Designing a minibinder against a bacterial DUF1844 domain-containing protein

The target is a DUF1844 domain-containing protein from bacteria.

Target sequence: MATRDTDRPTNDTGERDNTCRQTPPLPDVTFSTFVLSLNTSALCHLGEMDDPVSGKRCVDLVLAKQAIDTLALLQEKTAGNLTEEEAALLEHILFDLRLRFVKAKA

Starting minibinder sequence: SREAVIRARLASIARLVSQARRKARLSDEQEERLYRVIVEILAEVKKNGKISEAEALRRLEENGIPEILEPDGEEVARRLARLIAELAEQ

Here is the predicted structure of the unmutated complex.
Amino acid sequence: MATRDTDRPTNDTGERDNTCRQTPPLPDVTFSTFVLSLNTSALCHLGEMDDPVSGKRCVDLVLAKQAIDTLALLQEKTAGNLTEEEAALLEHILFDLRLRFVKAKA
Amino acid sequence: SREAVIRARLASIARLVSQARRKARLSDEQEERLYRVIVEILAEVKKNGKISEAEALRRLEENGIPEILEPDGEEVARRLARLIAELAEQ
């Protein structure tokens, strides 16, 4: 018995998702959307989010640290060249990820 | 709202820690110690619902945090303890 009449990805929302295997619309490329994508990657590696490709939740502290170090490098290289909003976002992302990283190591 | 207040207080903590890290140029081990102490204090706040400024400061001092956050380490530790106590809404 099928409760749904289409094949689609594991995304099971209240709406039927008929865009199986389609690339979703990508966000505009801005500094903020770029660092948010790195934040998402870091959270996945910390086990805080499901991997969107596999649907599994896995911890990989090596890759998590790499993502955090990448964001830290961006903070250094962009110093003095960010809007207040961009700098605040990156600052909060790094603080949050570093707290989560230490919790995951313990 | 309560959520907005919590978010604003966490933002203040994040800014203070970010500024202190830039001044101090922490090693990897010092950075890990800093964040571990903060995590432990915040976990106690979550469990007990509160922490006094004096107790938060004592934990920071006990773990050598003012010493790794020079040149302003004592002032930073006092401000951090106050912000954490305020986050607990006491």

All structures and effects on binding described here are computed, and none has been measured.

Trial 1 applies Q19E+V39Y to the starting design and is predicted to strengthen binding. Binder position 19, on helix 1, has no stable contact with the target as either residue. On helix 2, V39 lies against target L99, V102 and K103, whereas the tyrosine gives up L99 and keeps V102 and K103. Binder E31 also stops packing against target R98, though their salt bridge remains. A broad ring suits the valine and the long hydrocarbon stem of the lysine, making V39Y the likelier contributor, but the edits are not tested separately. Both are carried forward in the working design.

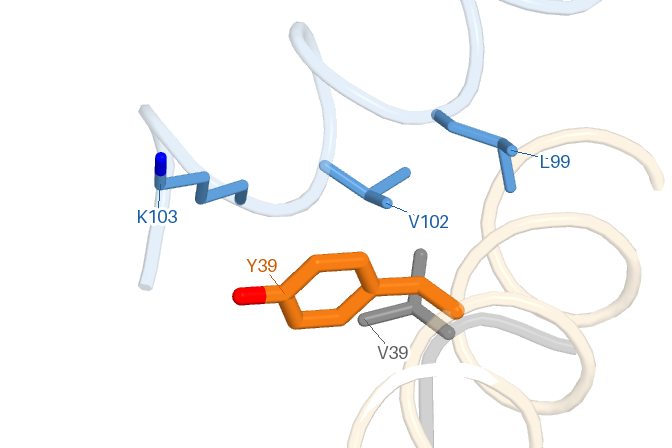
V39Y beside target L99, V102 and K103, with the old side chain in gray, the new one in orange and target residues in blue. These views use one predicted model apiece and draw its polar contacts as dashes; only those that persist from model to model count as bonds in the text.

In trial 2, I13V+R21K on helix 1 leaves the expected affinity essentially unchanged. The smaller valine still reaches target F95, and lysine, like arginine, puts a positive charge near target R98. A hydrogen bond appears between binder S18 and target E91. Both edits preserve the existing chemistry, which may be why little changes, and neither is kept.

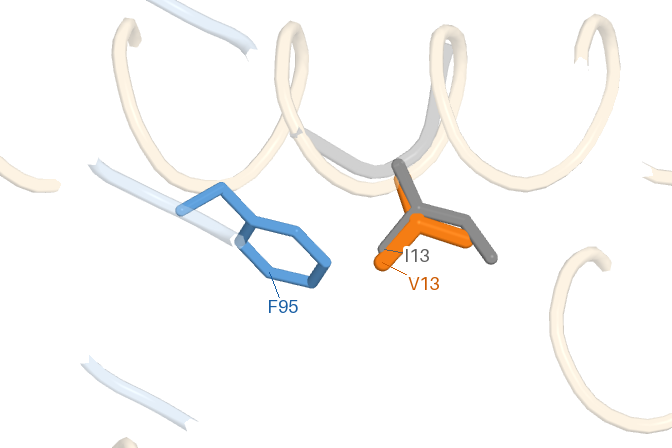
I13V next to target F95.

Trial 3 introduces E31Y+E32D on helix 2, giving what is expected to be a weaker binder. Tyrosine replaces the salt bridge from E31 to target R98 with a hydrogen bond and packing. The shorter aspartate keeps the salt bridge to target K105 but no longer lies along its side chain. Binder Y39 shifts from target V102 to L99, and the S18 hydrogen bond to target E91 appears again. Long acidic side chains may suit these basic partners best, although the cost cannot be divided between the edits. Both are dropped.

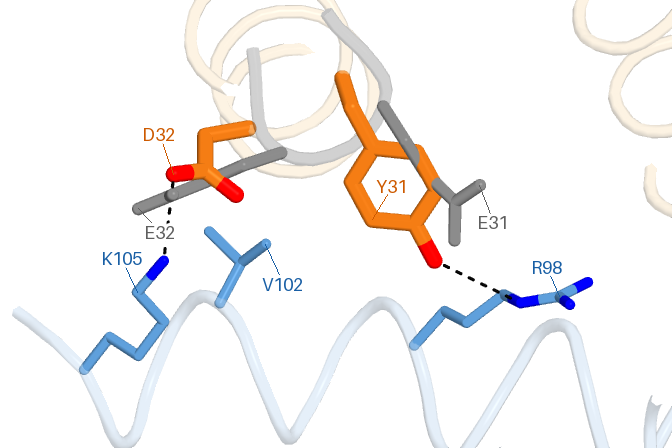
E31Y and E32D with target R98, V102 and K105.

Trial 4, L42F, is predicted to make little difference to binding. L42, on binder helix 2, only grazes target L99, while phenylalanine rests against both F95 and L99. The ring is chemically suited to this hydrophobic patch, yet the added contact brings no evident benefit. The working design keeps its leucine.

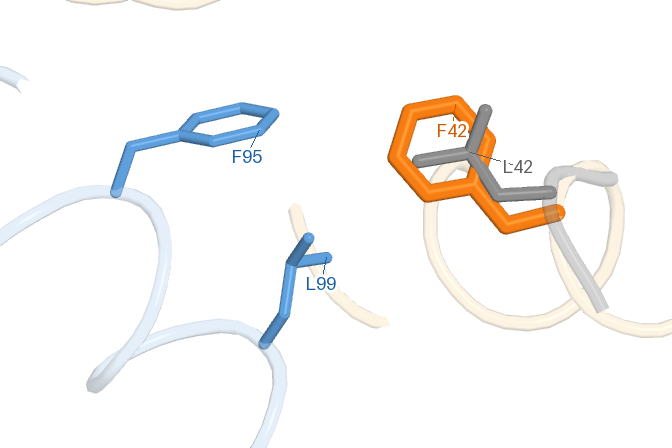
L42F near target F95 and L99.

With V17W, trial 5 is predicted to weaken binding greatly. Tryptophan meets target F95 from helix 1 just as valine does. Elsewhere, binder I38 gains contact with F95, while binder R15 and R36 lose their packing against target E91 and V102, respectively. The particular shape of the fused rings may disturb how the helices sit, though the contacts do not fully explain so large a loss. Valine stays.

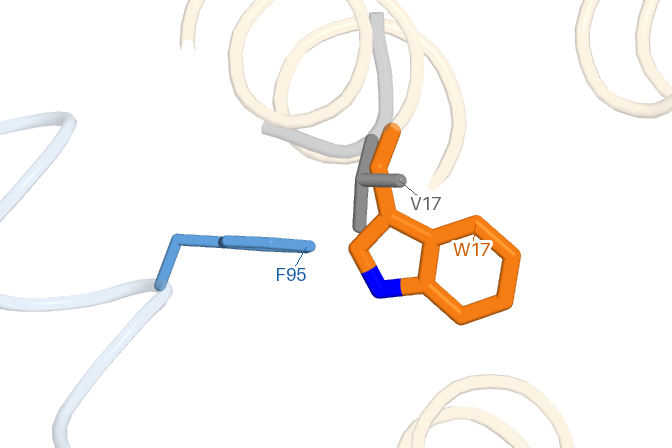
V17W against target F95.

Trial 6 combines R15M+E31Y and is expected to reduce affinity sharply. On helix 1, methionine still lies against target E91, but lacks the positive charge with which arginine can complement it. Y31 now scarcely reaches target R98, so the salt bridge is lost with little in its place. Binder S18 gains a hydrogen bond to target E91. E31Y is shared with trial 3, which casts suspicion on it without isolating it. Neither edit is retained.

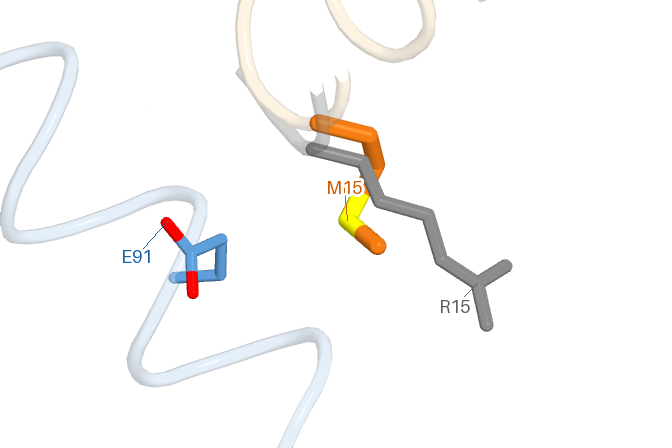
R15M beside target E91.

For L42M, in trial 7, predicted binding is about level with the working design. The flexible methionine brushes target F95 and L99, where leucine brushes only L99. Together with trial 4, this suggests that binder position 42 is peripheral and accepts several hydrophobic shapes. The edit is set aside.

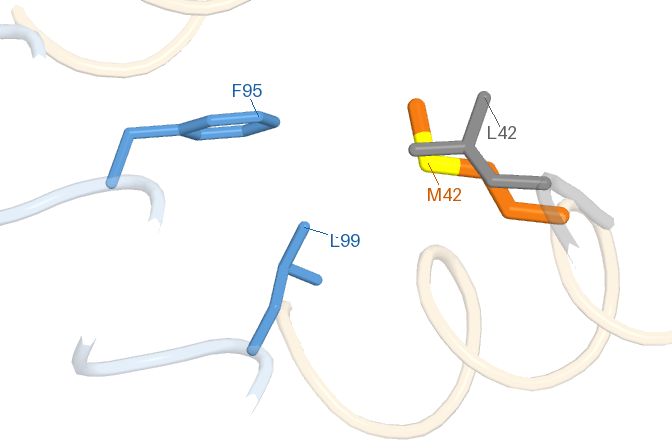
L42M with target F95 and L99.

Trial 8 makes the edit Y35Q, and the result is expected to be a much weaker binder. From helix 2, Y35 spans target F95, R98, L99 and V102, whereas glutamine holds only R98. Binder E32 also loses its packing against target K105. New contacts from binder S18 to target Q75 and from binder I38 to target F95 do not make up the difference. A narrow polar side chain probably cannot cover this largely hydrophobic surface as a ring does, and the tyrosine remains.

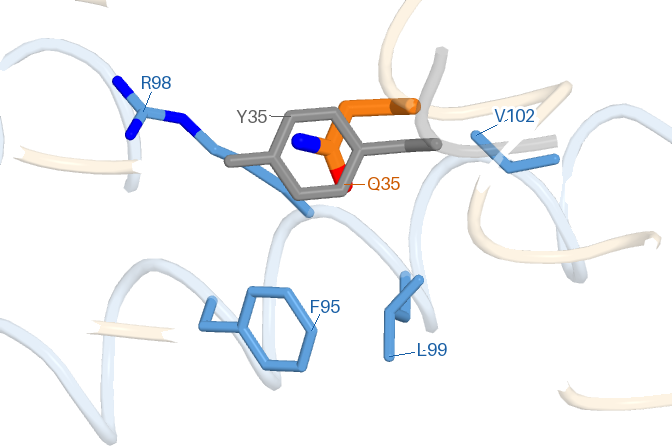
Y35Q among target F95, R98, L99 and V102.

In trial 9, S18E neither strengthens nor weakens predicted binding appreciably. The glutamate on helix 1 keeps serine's packing against target E91 and adds a salt bridge to target R98, against which binder R21 and E31 now also pack. The charge pair may be offset by the cost of shedding water or by the nearness of the acidic E91. The edit is not adopted.

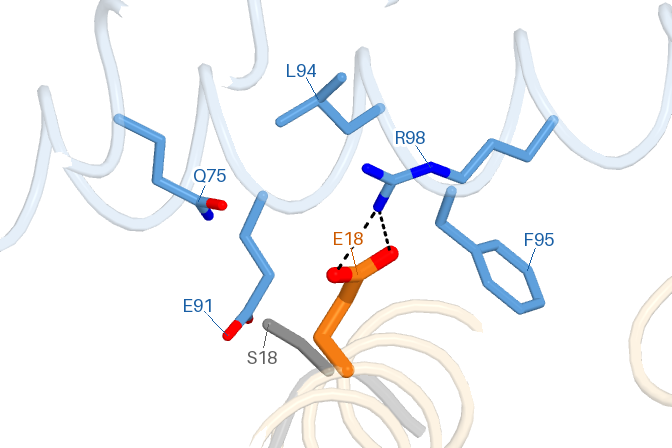
S18E with target Q75, E91, L94, F95 and R98.

Trial 10 tests I13E, which is predicted to weaken binding. Isoleucine lies against target F95, but glutamate finds no lasting partner, even though binder A14 gains contact with target E91 and binder E31 with target R98. Since valine is tolerated here in trial 2, the likely requirement is a nonpolar side chain facing the phenyl ring. I13 is retained.

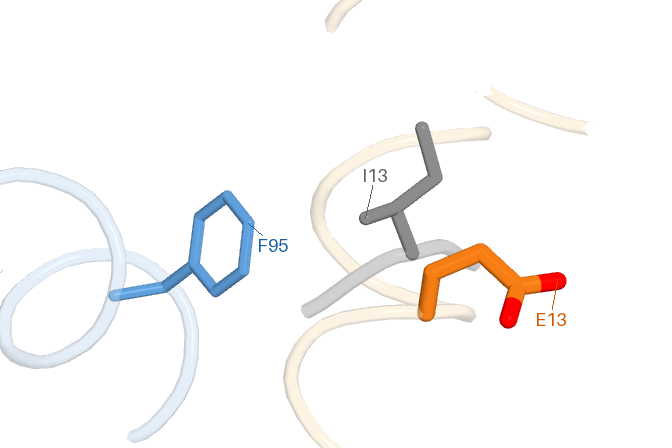
I13E near target F95.

The pair Y35I+L42H, in trial 11, is expected to reduce affinity severely. The binder can no longer be placed reliably on the target, so its new contacts cannot be interpreted. The edits remove the ring covering target F95, R98, L99 and V102 and put a polar residue near L99. Trial 8 makes the missing ring a plausible cause, but the histidine could contribute too. Both edits are discarded.

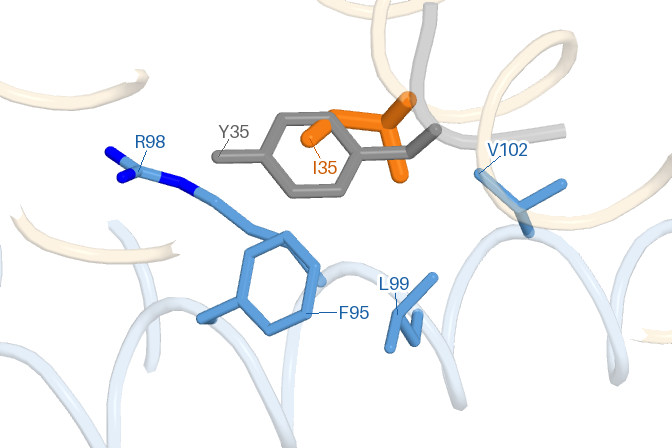
Y35I with target F95, R98, L99 and V102.

Trial 12, R21F, has no clear effect on expected affinity. Binder R21 sits close to the equally positive target R98, and phenylalanine replaces that pairing with packing against the arginine. This looks favorable on paper, but the original repulsion may be mild, perhaps because water screens it. The working design is unchanged.

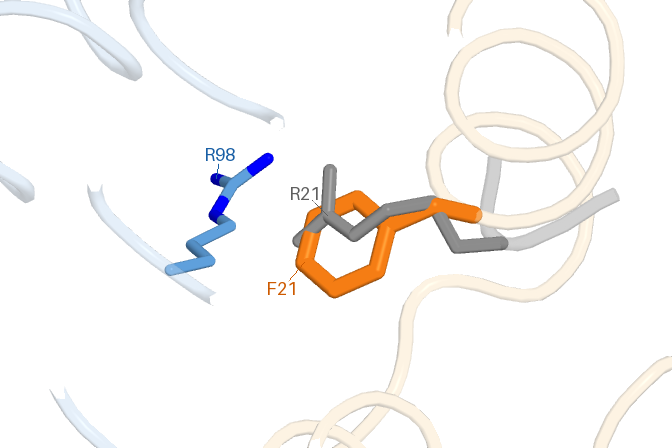
R21F beside target R98.

Trial 13 brings in Y35F and is expected to enhance affinity. Phenylalanine covers the same target residues as tyrosine, F95, R98, L99 and V102, and binder E31 recovers its packing against R98. Only the hydroxyl is removed. It has no identified hydrogen-bond partner on the target, so losing it may spare the cost of burying a polar group while preserving the ring's fit. Y35F joins Q19E and V39Y in the working design.

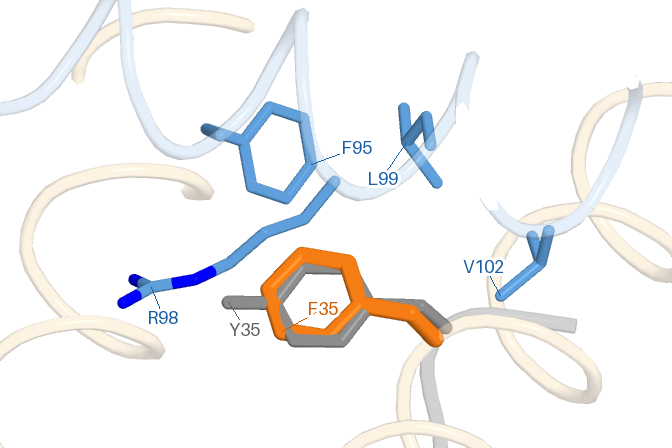
Y35F against target F95, R98, L99 and V102.

In trial 14, A14V+F35L is predicted to weaken binding substantially. On helix 1, valine adds target E91 to alanine's contact with F95. Leucine at 35 keeps target R98, L99 and V102 but loses F95. Binder I13 also leaves F95, binder R15 stops packing against E91, and the salt bridge from binder D28 to target K65 disappears. The loss fits a need for an aromatic ring at 35, although crowding at 14 could also be responsible. Neither edit goes forward.

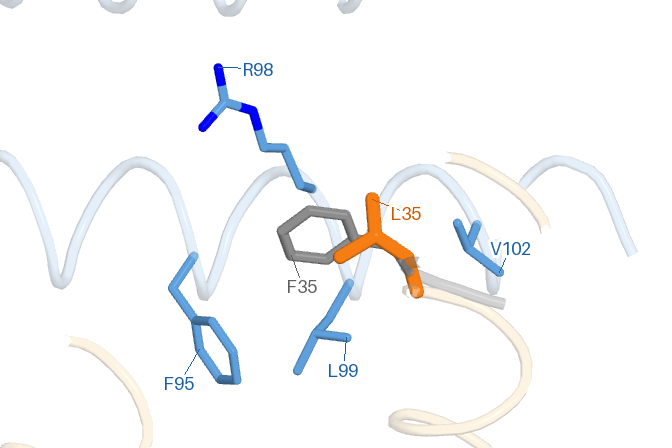
F35L with target F95, R98, L99 and V102.

Trial 15, R36A, is expected to bind about as well as the working design. R36, on helix 2, rests against target V102, which alanine hardly reaches, and binder E32 loses its packing against target K105. Removing most of the arginine at no evident cost suggests that its contact contributes little. The edit is not kept.

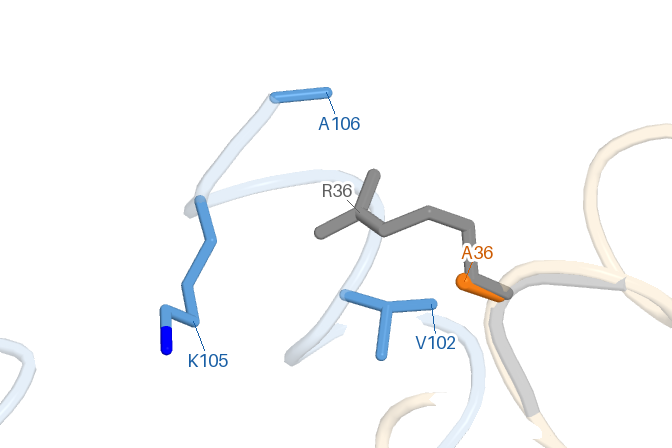
R36A near target V102, K105 and A106.

With R36Q in trial 16, predicted binding again holds steady. Glutamine makes only a glancing contact with target V102, in place of arginine's fuller one. Binder position 36 thus seems to need neither a positive charge nor a long side chain, and R36 stays.

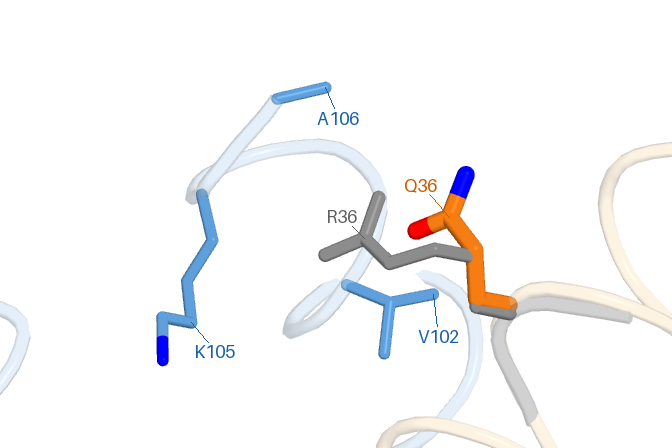
R36Q near target V102, K105 and A106.

Trial 17 pairs V17Y+R36K and leaves expected affinity much as it is. Tyrosine keeps the contact with target F95 and extends to R98, while lysine only skims V102. Binder A14 gains target E91, binder E32 moves its packing from target K105 to F101, and binder D28 comes near the like-charged target D69. Position 17 can evidently hold a ring in this setting, so size alone is unlikely to explain trial 5, although that trial has tyrosine at 35. Neither edit is adopted.

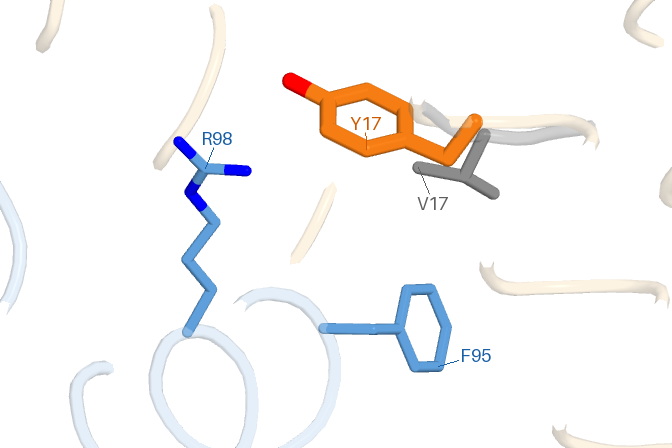
V17Y against target F95 and R98.

Trial 18, A14D+Y39F, is expected to give a far weaker binder. Aspartate presses against target F95 and E91, placing a negative charge beside both a hydrophobic ring and another acid, and binder R15 loses its packing against E91. F39 keeps the tyrosine's contacts with target V102 and K103. A14D is therefore the more plausible culprit, though a role for the missing hydroxyl cannot be excluded. Both edits are dropped.

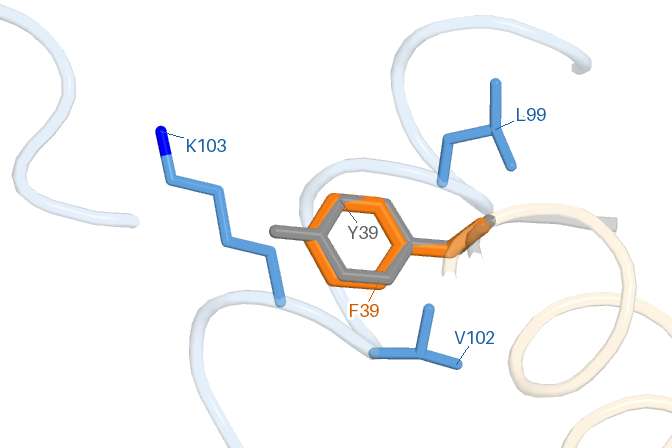
Y39F with target L99, V102 and K103.

The best design overall is the working design from trial 13, carrying Q19E+Y35F+V39Y. It is predicted to bind more strongly than the starting design, and its interface is modelled with confidence.

Final sequence: SREAVIRARLASIARLVSEARRKARLSDEQEERLFRVIYEILAEVKKNGKISEAEALRRLEENGIPEILEPDGEEVARRLARLIAELAEQ

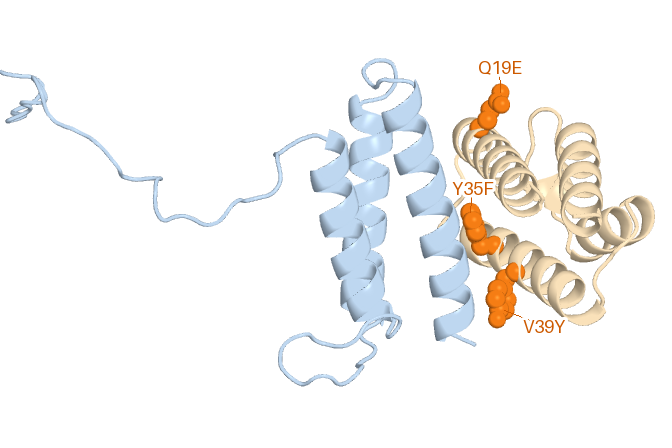
The whole final complex, with the target in pale blue, the binder in pale orange and the side chains that differ from the start as orange spheres.

The predictions favor a binder that covers the helical target surface formed by F95, R98, L99 and V102, above all with an aromatic ring at binder position 35. Phenylalanine does best there and tyrosine next, while every design without the ring fares far worse. Binder I13, A14 and V17 supply nonpolar contact around target F95, and I38 meets target L99. Tyrosine at 39, against target V102 and K103, is favored too, though it arrives together with Q19E.

Around this center, the modelled interface pairs opposite charges: binder R15 with target E91, D28 with target K65, E31 with target R98 and E32 with target K105. Keeping these is the cautious choice, since none is tested alone. Binder positions 18, 21, 36 and 42 tolerate the edits tried, and extra contacts there bring no predicted gain. The predictions argue against glutamate at 13, tryptophan at 17 and nonaromatic residues at 35 and, on the weaker evidence of paired edits, against enlarging or charging A14 or replacing E31 with tyrosine.